Designing an antibody Fv against a 23S rRNA methyltransferase

The target is the 23S rRNA (pseudouridine1915-N3)-methyltransferase from Clostridiaceae, possibly a single domain of it. All structures and outcomes here are computed predictions, not measurements.

Target sequence: MNQNFEVRIIAVGKLKESYLREAEDKLSTLLRKKVKLTLWEVPDEKTKEGASEKEIEKVKTLEGKKMLKHFLPSGKIVAMDLRGKKLKSGEFKRMIKKFSEEETAVQFVIGGSLGLSEEILSMAHQKISFGEMTYPHQLFRIMLLEELVKIEDRV

Starting design: VH: QVQLQQSGAELMNPGASVKISCKSTGYTTNKGWLEWVKQRPGHGLEWMGEIFLKNGLINHNEKFKGKAIFTADASSNTAYMELSSLTSEDSAVYYCARDWDPAILAADYWGQGTLVTVSA VL: DVLMTQTPLSLPVSLGDQASISCRSSQTLDEEEASTLLEWYLQKPGQSPKLLIYKVSYRYSGVPDRVSGSGSGTDFTLKISRVEAEDLGVYYCFQTDDDPYTFGGGTKLEIK

Backbone model:
Amino acid sequence: MNQNFEVRIIAVGKLKESYLREAEDKLSTLLRKKVKLTLWEVPDEKTKEGASEKEIEKVKTLEGKKMLKHFLPSGKIVAMDLRGKKLKSGEFKRMIKKFSEEETAVQFVIGGSLGLSEEILSMAHQKISFGEMTYPHQLFRIMLLEELVKIEDRV
Amino acid sequence: QVQLQQSGAELMNPGASVKISCKSTGYTTNKGWLEWVKQRPGHGLEWMGEIFLKNGLINHNEKFKGKAIFTADASSNTAYMELSSLTSEDSAVYYCARDWDPAILAADYWGQGTLVTVSA
Amino acid sequence: DVLMTQTPLSLPVSLGDQASISCRSSQTLDEEEASTLLEWYLQKPGQSPKLLIYKVSYRYSGVPDRVSGSGSGTDFTLKISRVEAEDLGVYYCFQTDDDPYTFGGGTKLEIK
């Protein structure tokens, strides 16, 4: 990986806790020493109390429309999805190194509390999961940044 | 080849309602947003609103809320716009347009237009 | 609403001339790279509009190199380096950055 390779992270919602924002800032600073890092935060859509399945799908569609604004014309798209492939850190590192050799960018998409729209998922070249446990969606950004920072950079 | 086929011209009385259609044919799907655009004679283009064909989600230009009603039939890849309480100001060509490639986020396919004429 | 003001309203040219069309927004559009949703369309007489430029400067498939877009903030420009007969018609800028989406008033490119 090098400064000519862009890592783009497009995430729904804000980090509400200060310690999460501090962690994101520190990890982002470390990662920017290795790659061009771009972080996009799109507003989450309000979900009505007792929302139907149809209403939930519409919220995801609107969130997805906002995310699409920030997509690069080219580069790999990796979706963070519970039903995605469960990768170990070594597998993740190999995938990212391969992308950096073949592409100018990789784009990570992280949905809100309701998940990613079907339209966004259909565009993904890879779908990955951080395992079987359900985490708050805000932690996915931090976990992703940590895994990216752990990738060794060779001079 | 992707095409948007609109319904034919309409000659309407004041106060009436008209429903125009926009059918996607070719290699199209029910994905993406469909835009409705108004063009009065001698005027430019005006965005009326959009509908997401898959689930019927609508984003209106507030100027046309109450004038235009958007619906869609995903199974036939057809969108509809109904104009109510017609006046001479509704006399225009109405276009449908689609954002076929979501990576572009622009209307890359346009229907041929539907002329609506409201008699004085 | 974002007002999109195009100048000139009419641009008479000879074939082979350069042409430059300005589009100014009443408020700053999203200035973040690759995020400004500003488009250019050409409507030839008796035809539907056709997409030329999206996201300020990206040429749509099949659009010739002589057509280019640029700009940021409130000021956007479409340029045609050597006008050909197929370039004649009415040009519209269009923003989808803020609701409601709004077109410019149009610029007619025509022969002197």

Numbering is sequential along each chain. Binder residues are marked VH or VL, and unmarked residues belong to the target.

The starting Fv sits across a largely helical surface. VH covers the stretch from Lys58 to Lys69 and reaches a second helix at Glu118, Glu119 and Met123, while VL meets Lys65, Lys69, His70, Pro73 and the strand residue Trp40. Each step is compared with the reference, the best design so far, which is initially this one.

Problem 1. VH Trp33 packs against Leu62 and Lys65, and VL Tyr101 hydrogen-bonds to Lys65. What do VH Trp33Gln and VL Tyr101Asn do together?

Solution. The variant ranks far lower, with no reliable pose. Losing both aromatic rings probably strips the support around Lys65, though their shares cannot be separated.

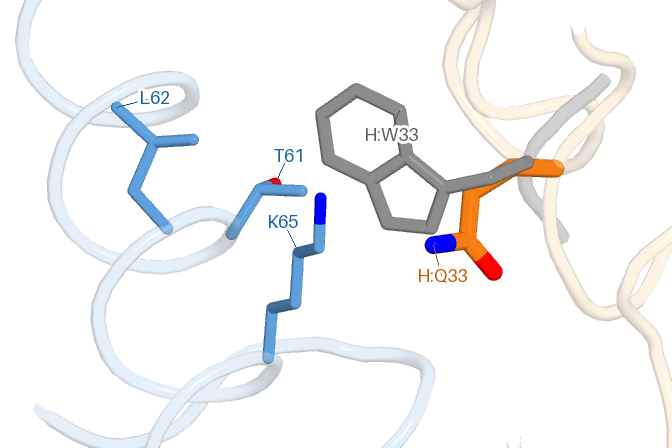
VH Trp33Gln near Thr61, Leu62 and Lys65, with the old side chain gray, the new one orange and target residues blue. The close-ups each come from a single predicted structure, whose polar contacts are dashed; the text goes by what most predictions agree on, which may be fewer bonds.

Problem 2. VL Leu37 rests against Lys69. How does VL Leu37Gln fare?

Solution. It is a better predicted binder and becomes the reference. Glutamine keeps the packing and adds a hydrogen bond to the Lys69 backbone. That bond, impossible for a leucine side chain, likely outweighs a new approach of VL Glu32 to the similarly charged Glu6.

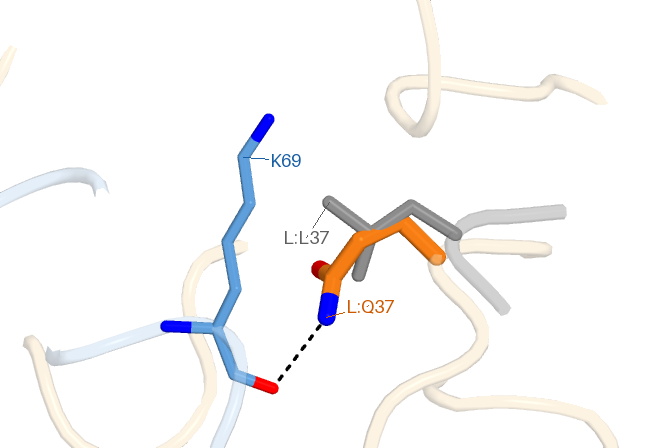
VL Leu37Gln beside Lys69.

Problem 3. VH Phe52 lies against Thr61 and Glu119, and VL Tyr58 against Pro73. VL Lys55 hydrogen-bonds to the backbone of Lys69 and Phe71, and the VL Thr96 backbone bonds to Lys69. What follows from VH Phe52Leu with VL Lys55Phe, Tyr58Leu and Thr96Val?

Solution. Predicted binding is far poorer, and no placement is trustworthy. Phenylalanine cannot replace lysine's hydrogen bonds, but any of these substitutions could contribute.

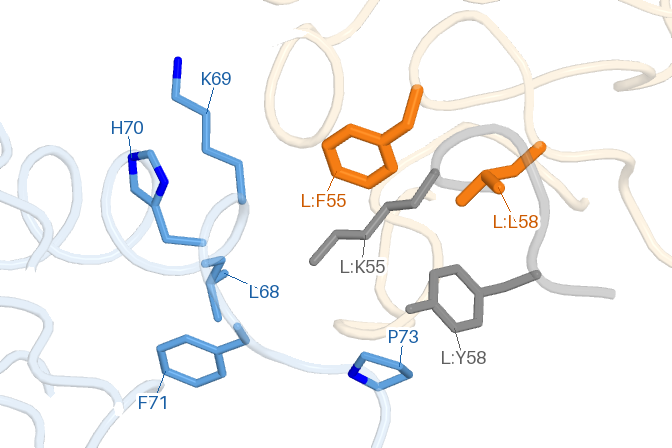
VL Lys55Phe and Tyr58Leu near Lys69, Phe71 and Pro73.

Problem 4. VH Trp33 covers Leu62 and Lys65, while the framework residue VL Tyr54 grazes Pro73. What about VH Trp33Phe with VL Tyr54Glu?

Solution. The pair ranks far lower and yields no dependable complex. The smaller ring, the added charge near Pro73, or both may be responsible.

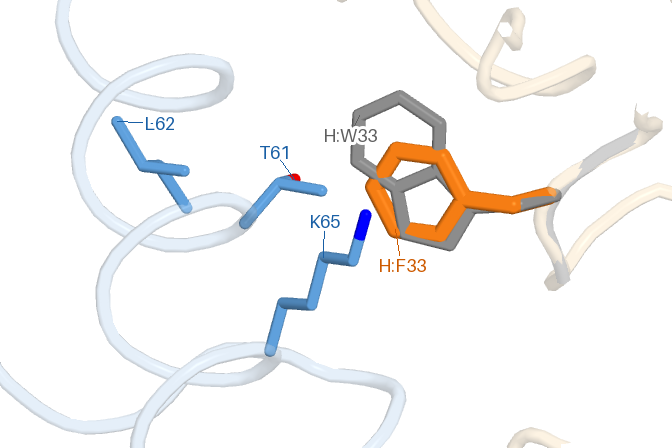
VH Trp33Phe near Thr61, Leu62 and Lys65.

Problem 5. VH Glu50 forms a salt bridge with Lys65. What is the effect of VH Glu50Trp?

Solution. This single substitution gives a far poorer predicted binder with an uncertain pose. Lys65 loses its charge partner and faces a bulky ring, and both changes plausibly hurt.

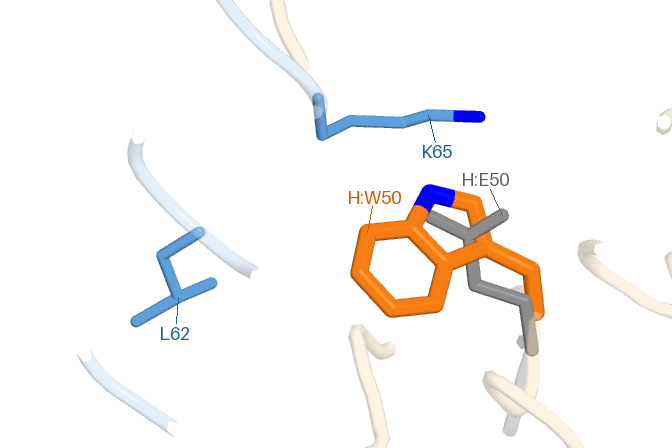
VH Glu50Trp beside Leu62 and Lys65.

Problem 6. VH Asn55 hydrogen-bonds to Thr61, and VL Asp97 only brushes Lys69. Where does VH Asn55Tyr with VL Asp97Asn rank?

Solution. It ranks higher, and both substitutions enter the reference. The tyrosine packs against Glu57 and Lys58 and hydrogen-bonds to Glu118, spanning the two helices, although VH Phe52 leaves Glu119. VL Asn97 still makes little contact. The contacts point to the tyrosine, but this step does not isolate it.

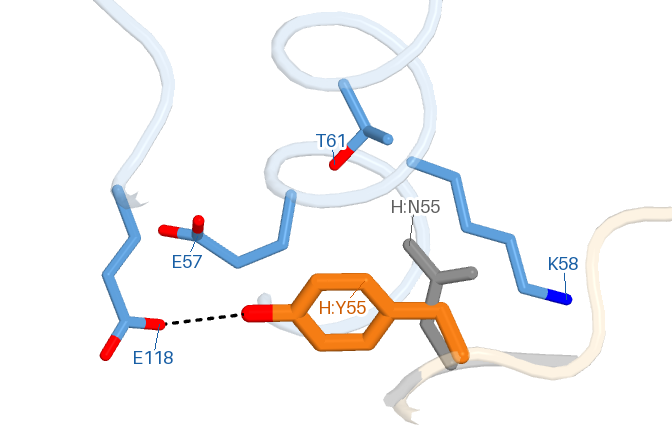
VH Asn55Tyr among Glu57, Lys58, Thr61 and Glu118.

Problem 7. VH Leu57 nestles against Lys58, Thr61 and Leu62, and VL Ala34 skims Arg8, Lys69, Phe71 and Leu72. What happens with VH Leu57Tyr and VL Ala34Thr?

Solution. The design ranks far lower and finds no convincing pose. Both side chains grow, so crowding at either site is possible.

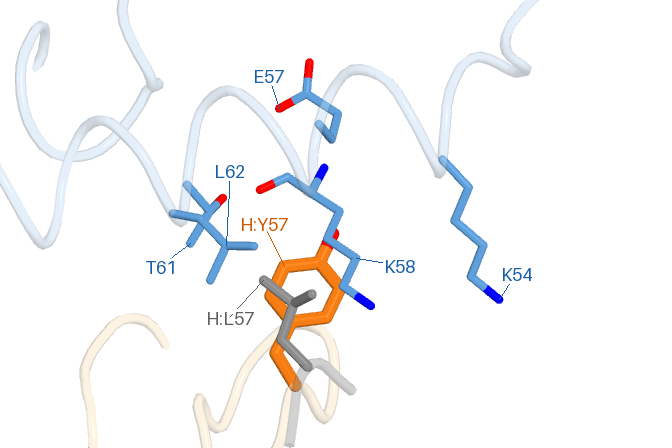
VH Leu57Tyr near Lys58, Thr61 and Leu62.

Problem 8. VH Lys31 hydrogen-bonds to Ser122, VH Phe52 contacts Thr61, and VH Leu57 contacts Lys58, Thr61 and Leu62. VL Ser35 hydrogen-bonds to Arg8 and His70 and touches Trp40. How do VH Lys31Arg, Phe52Met and Leu57Val fare with VL Ser35Arg?

Solution. The result is a far poorer predicted binder that cannot be placed reliably. An arginine beside Arg8 could cause repulsion, but the VH substitutions are also suspects.

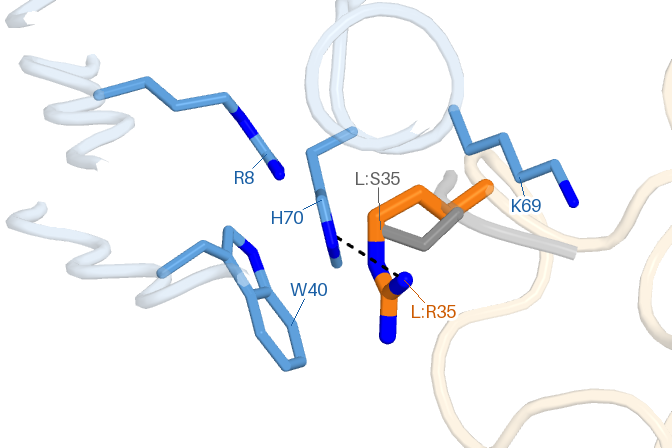
VL Ser35Arg near Arg8, Trp40 and His70.

Problem 9. VH Tyr55 links Glu57 and Lys58 to Glu118, and VL Tyr58 leans on Pro73. What comes of VH Tyr55Ala with VL Tyr58Glu?

Solution. The variant ranks far lower, without a credible pose. Each chain gives up an aromatic contact, and either loss could matter.

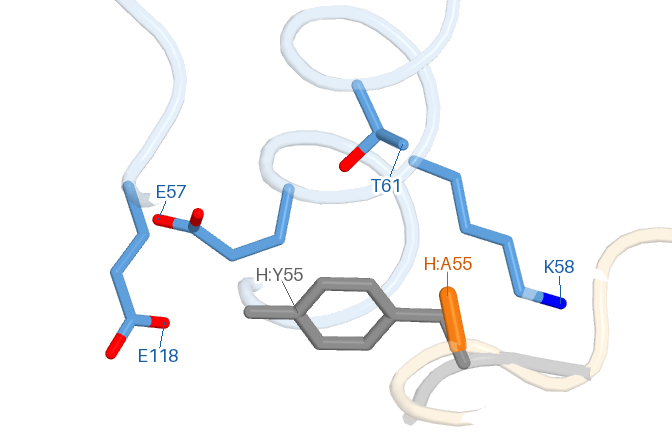
VH Tyr55Ala laid onto the earlier design's pose, near Glu57, Lys58 and Glu118.

Problem 10. VH Lys31 bonds to Ser122, and VH Leu57 packs along Lys58, Thr61 and Leu62. What do VH Lys31Gln and Leu57Ser do?

Solution. They make a poorer predicted binder. Glutamine hydrogen-bonds to Glu118, while serine keeps leucine's neighbours and bonds to the Lys58 backbone. Lys65 gains a salt bridge with VH Asp99 but loses its bond to VL Tyr101. The new polar contacts may not repay the reduced hydrophobic bulk.

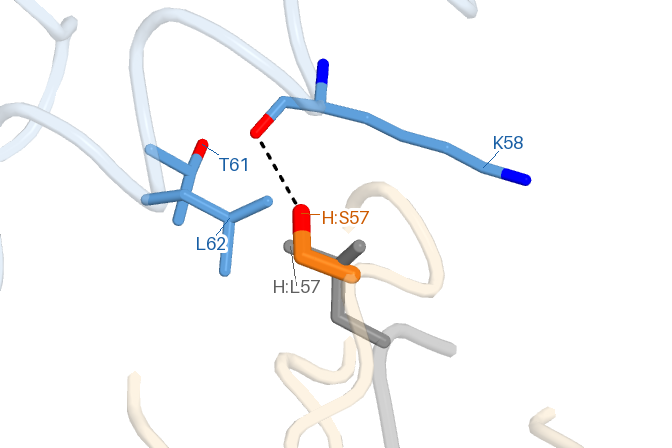
VH Leu57Ser beside Lys58, Thr61 and Leu62.

Problem 11. VL Ala34 lightly contacts Arg8, Lys69, Phe71 and Leu72. How does VL Ala34Arg compare?

Solution. It ranks lower. Arginine forms a salt bridge with Glu6 and packs against Leu72, but also approaches Arg8 and Lys36. Repulsion or sheer size probably outweighs the gains.

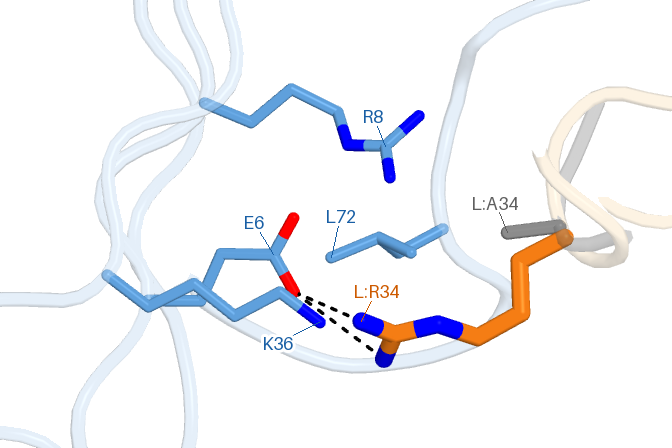
VL Ala34Arg among Glu6, Arg8, Lys36 and Leu72.

Problem 12. VL Ser35 bonds to Arg8 and His70 and touches Trp40, while VL Thr96 now has no consistent contact. What follows from VL Ser35Gly with Thr96Ser?

Solution. Predicted binding is poorer. Glycine only skims Lys69 and His70, and VL Gln37 loses its bond to the Lys69 backbone. A new backbone bond from VL Ser96 to Lys69 apparently does not compensate.

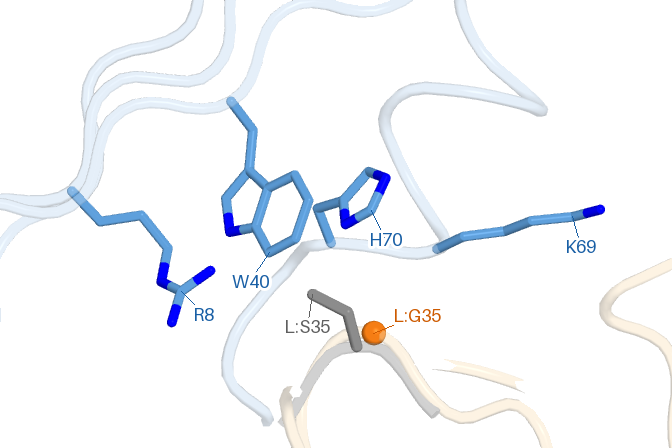
VL Ser35Gly near Arg8, Trp40, Lys69 and His70.

Problem 13. VH Leu105 sits against Leu68 and Lys69. What does VH Leu105Gln do?

Solution. The design ranks lower, although VH Lys31 gains a salt bridge with Glu118. Glutamine keeps Leu68 but loses Lys69. Leucine likely suits the nonpolar surface formed by Leu68 and the lysine's carbon chain.

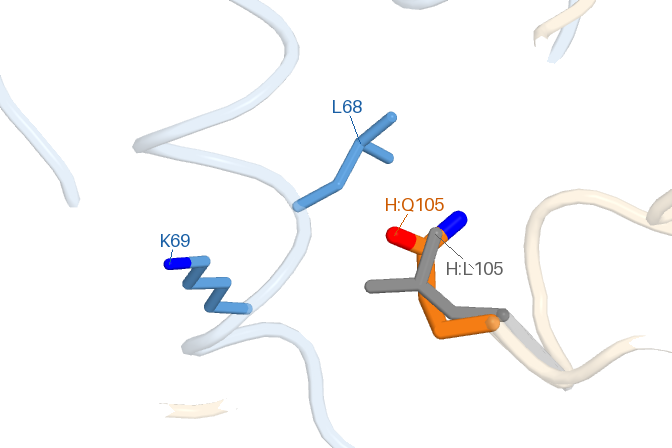
VH Leu105Gln beside Leu68 and Lys69.

Problem 14. VH Lys31 bonds to Ser122, VH Trp33 covers Leu62 and Lys65, VH Phe52 contacts Thr61, and VH Ala103 grazes Pro73 and Met123. How do VH Lys31Thr, Trp33Leu, Phe52Ile and Ala103Met fare?

Solution. Together they give a poorer predicted binder. Methionine packs against Phe71, Pro73, Ile77 and Met123. The other new residues all contact Lys65, which loses its salt bridge with VH Glu50 and its bond to VL Tyr101. That rearrangement may cancel any benefit from the methionine.

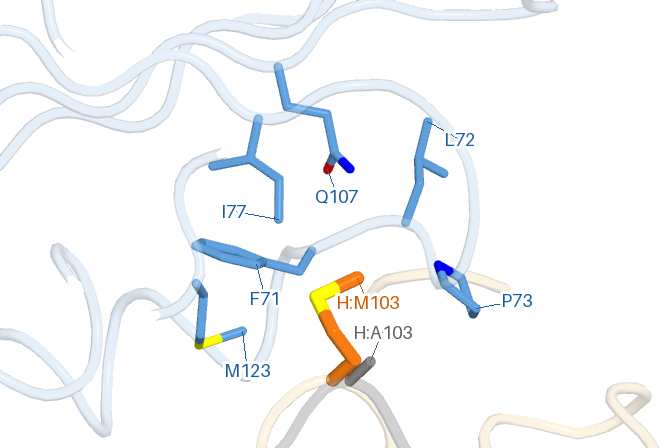
VH Ala103Met among Phe71, Pro73, Ile77 and Met123.

Problem 15. VH Lys31 bonds to Ser122, VH Tyr55 spans Glu57, Lys58 and Glu118, VH Leu57 meets Lys58, Thr61 and Leu62, and VH Leu105 meets Leu68 and Lys69. What about VH Lys31Gln, Tyr55Leu, Leu57Ser and Leu105Gln?

Solution. The combination ranks far lower and has no reliable pose. It joins the unfavorable substitutions of steps 10 and 13 to loss of the tyrosine, so the costs probably accumulate.

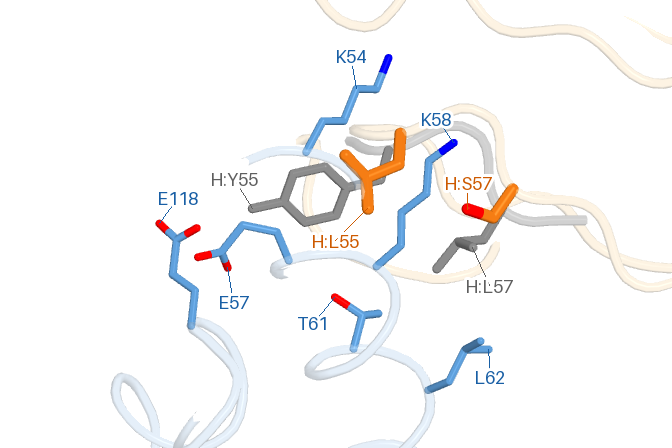
VH Tyr55Leu and Leu57Ser laid onto the earlier design's pose, near Lys58, Thr61, Leu62 and Glu118.

Problem 16. VH Lys31 bonds to Ser122, and VH Ala103 grazes Pro73 and Met123. VL Glu32 pairs with Arg8, bonds to and packs against Trp40, and lies near Glu6. VL Ser35 contacts Arg8, Trp40 and His70. What do VH Lys31Leu and Ala103Leu do with VL Glu32Asp and Ser35Thr?

Solution. This is a better predicted binder, and all four substitutions enter the reference. VH Leu31 packs against Glu118, and VH Leu103 against Phe71, Ile77 and Met123. The shorter VL Asp32 keeps Arg8 and Trp40, adds a hydrogen bond to His70 and avoids Glu6. VL Thr35 bonds to the Lys69 backbone and rests on His70 and Leu72, and VL Lys55 gains contact with Pro73. Fuller hydrophobic packing and less repulsion are plausible reasons, but the credit cannot be divided.

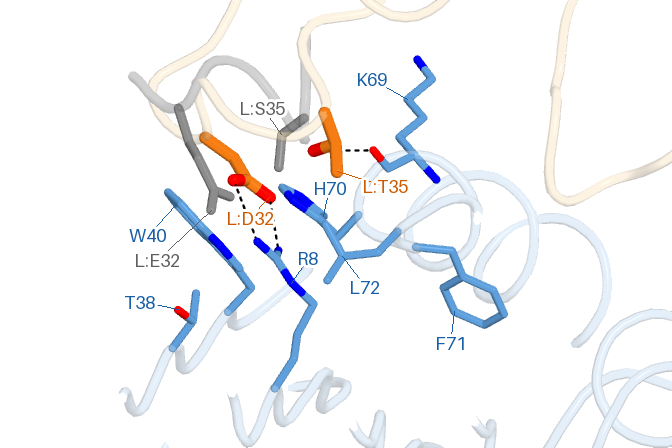
VL Glu32Asp and Ser35Thr near Arg8, Trp40, Lys69, His70 and Leu72.

Problem 17. VL Ala34 now brushes Arg8 and Leu72. How does VL Ala34Met fare?

Solution. It ranks lower. Methionine packs against Leu72, but VL Lys55 loses Pro73. Since arginine also ranks lower here, long side chains may disturb the fit regardless of charge.

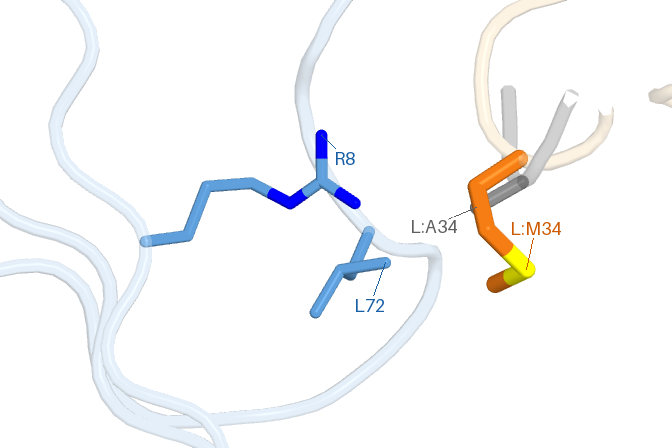
VL Ala34Met beside Arg8 and Leu72.

The best design comes from step 16. It ranks far higher than the start and has a confidently predicted interface. It carries VH Lys31Leu, Asn55Tyr and Ala103Leu, and VL Glu32Asp, Ser35Thr, Leu37Gln and Asp97Asn.

Final design: VH: QVQLQQSGAELMNPGASVKISCKSTGYTTNLGWLEWVKQRPGHGLEWMGEIFLKYGLINHNEKFKGKAIFTADASSNTAYMELSSLTSEDSAVYYCARDWDPLILAADYWGQGTLVTVSA VL: DVLMTQTPLSLPVSLGDQASISCRSSQTLDEDEATTQLEWYLQKPGQSPKLLIYKVSYRYSGVPDRVSGSGSGTDFTLKISRVEAEDLGVYYCFQTNDDPYTFGGGTKLEIK

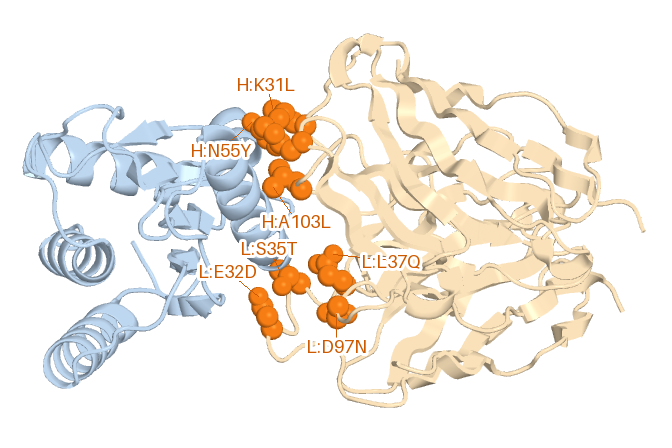
The final complex, with the target pale blue, the binder pale orange and side chains that differ from the start as orange spheres.

The predictions favor an acid at VH 50 paired with Lys65, flanked by VH Trp33 and VL Tyr101. They favor nonpolar cover along the helix from VH Phe52, Leu57 and Leu105, with VH Tyr55 reaching Glu118 beside VH Lys54, and VH Leu103 on the hydrophobic patch of Phe71, Ile77 and Met123. On the VL side, they favor hydrogen bonds to the backbone of Lys69 and Phe71 from VL Thr35, Gln37 and Lys55, a short acid at VL 32 facing Arg8, and tyrosines against Pro73.

The clearest things to avoid, each tested alone, are a bulky neutral ring at VH 50, a polar replacement for VH Leu105, and long side chains at VL 34. The other preferences mostly rest on grouped substitutions and are less certain.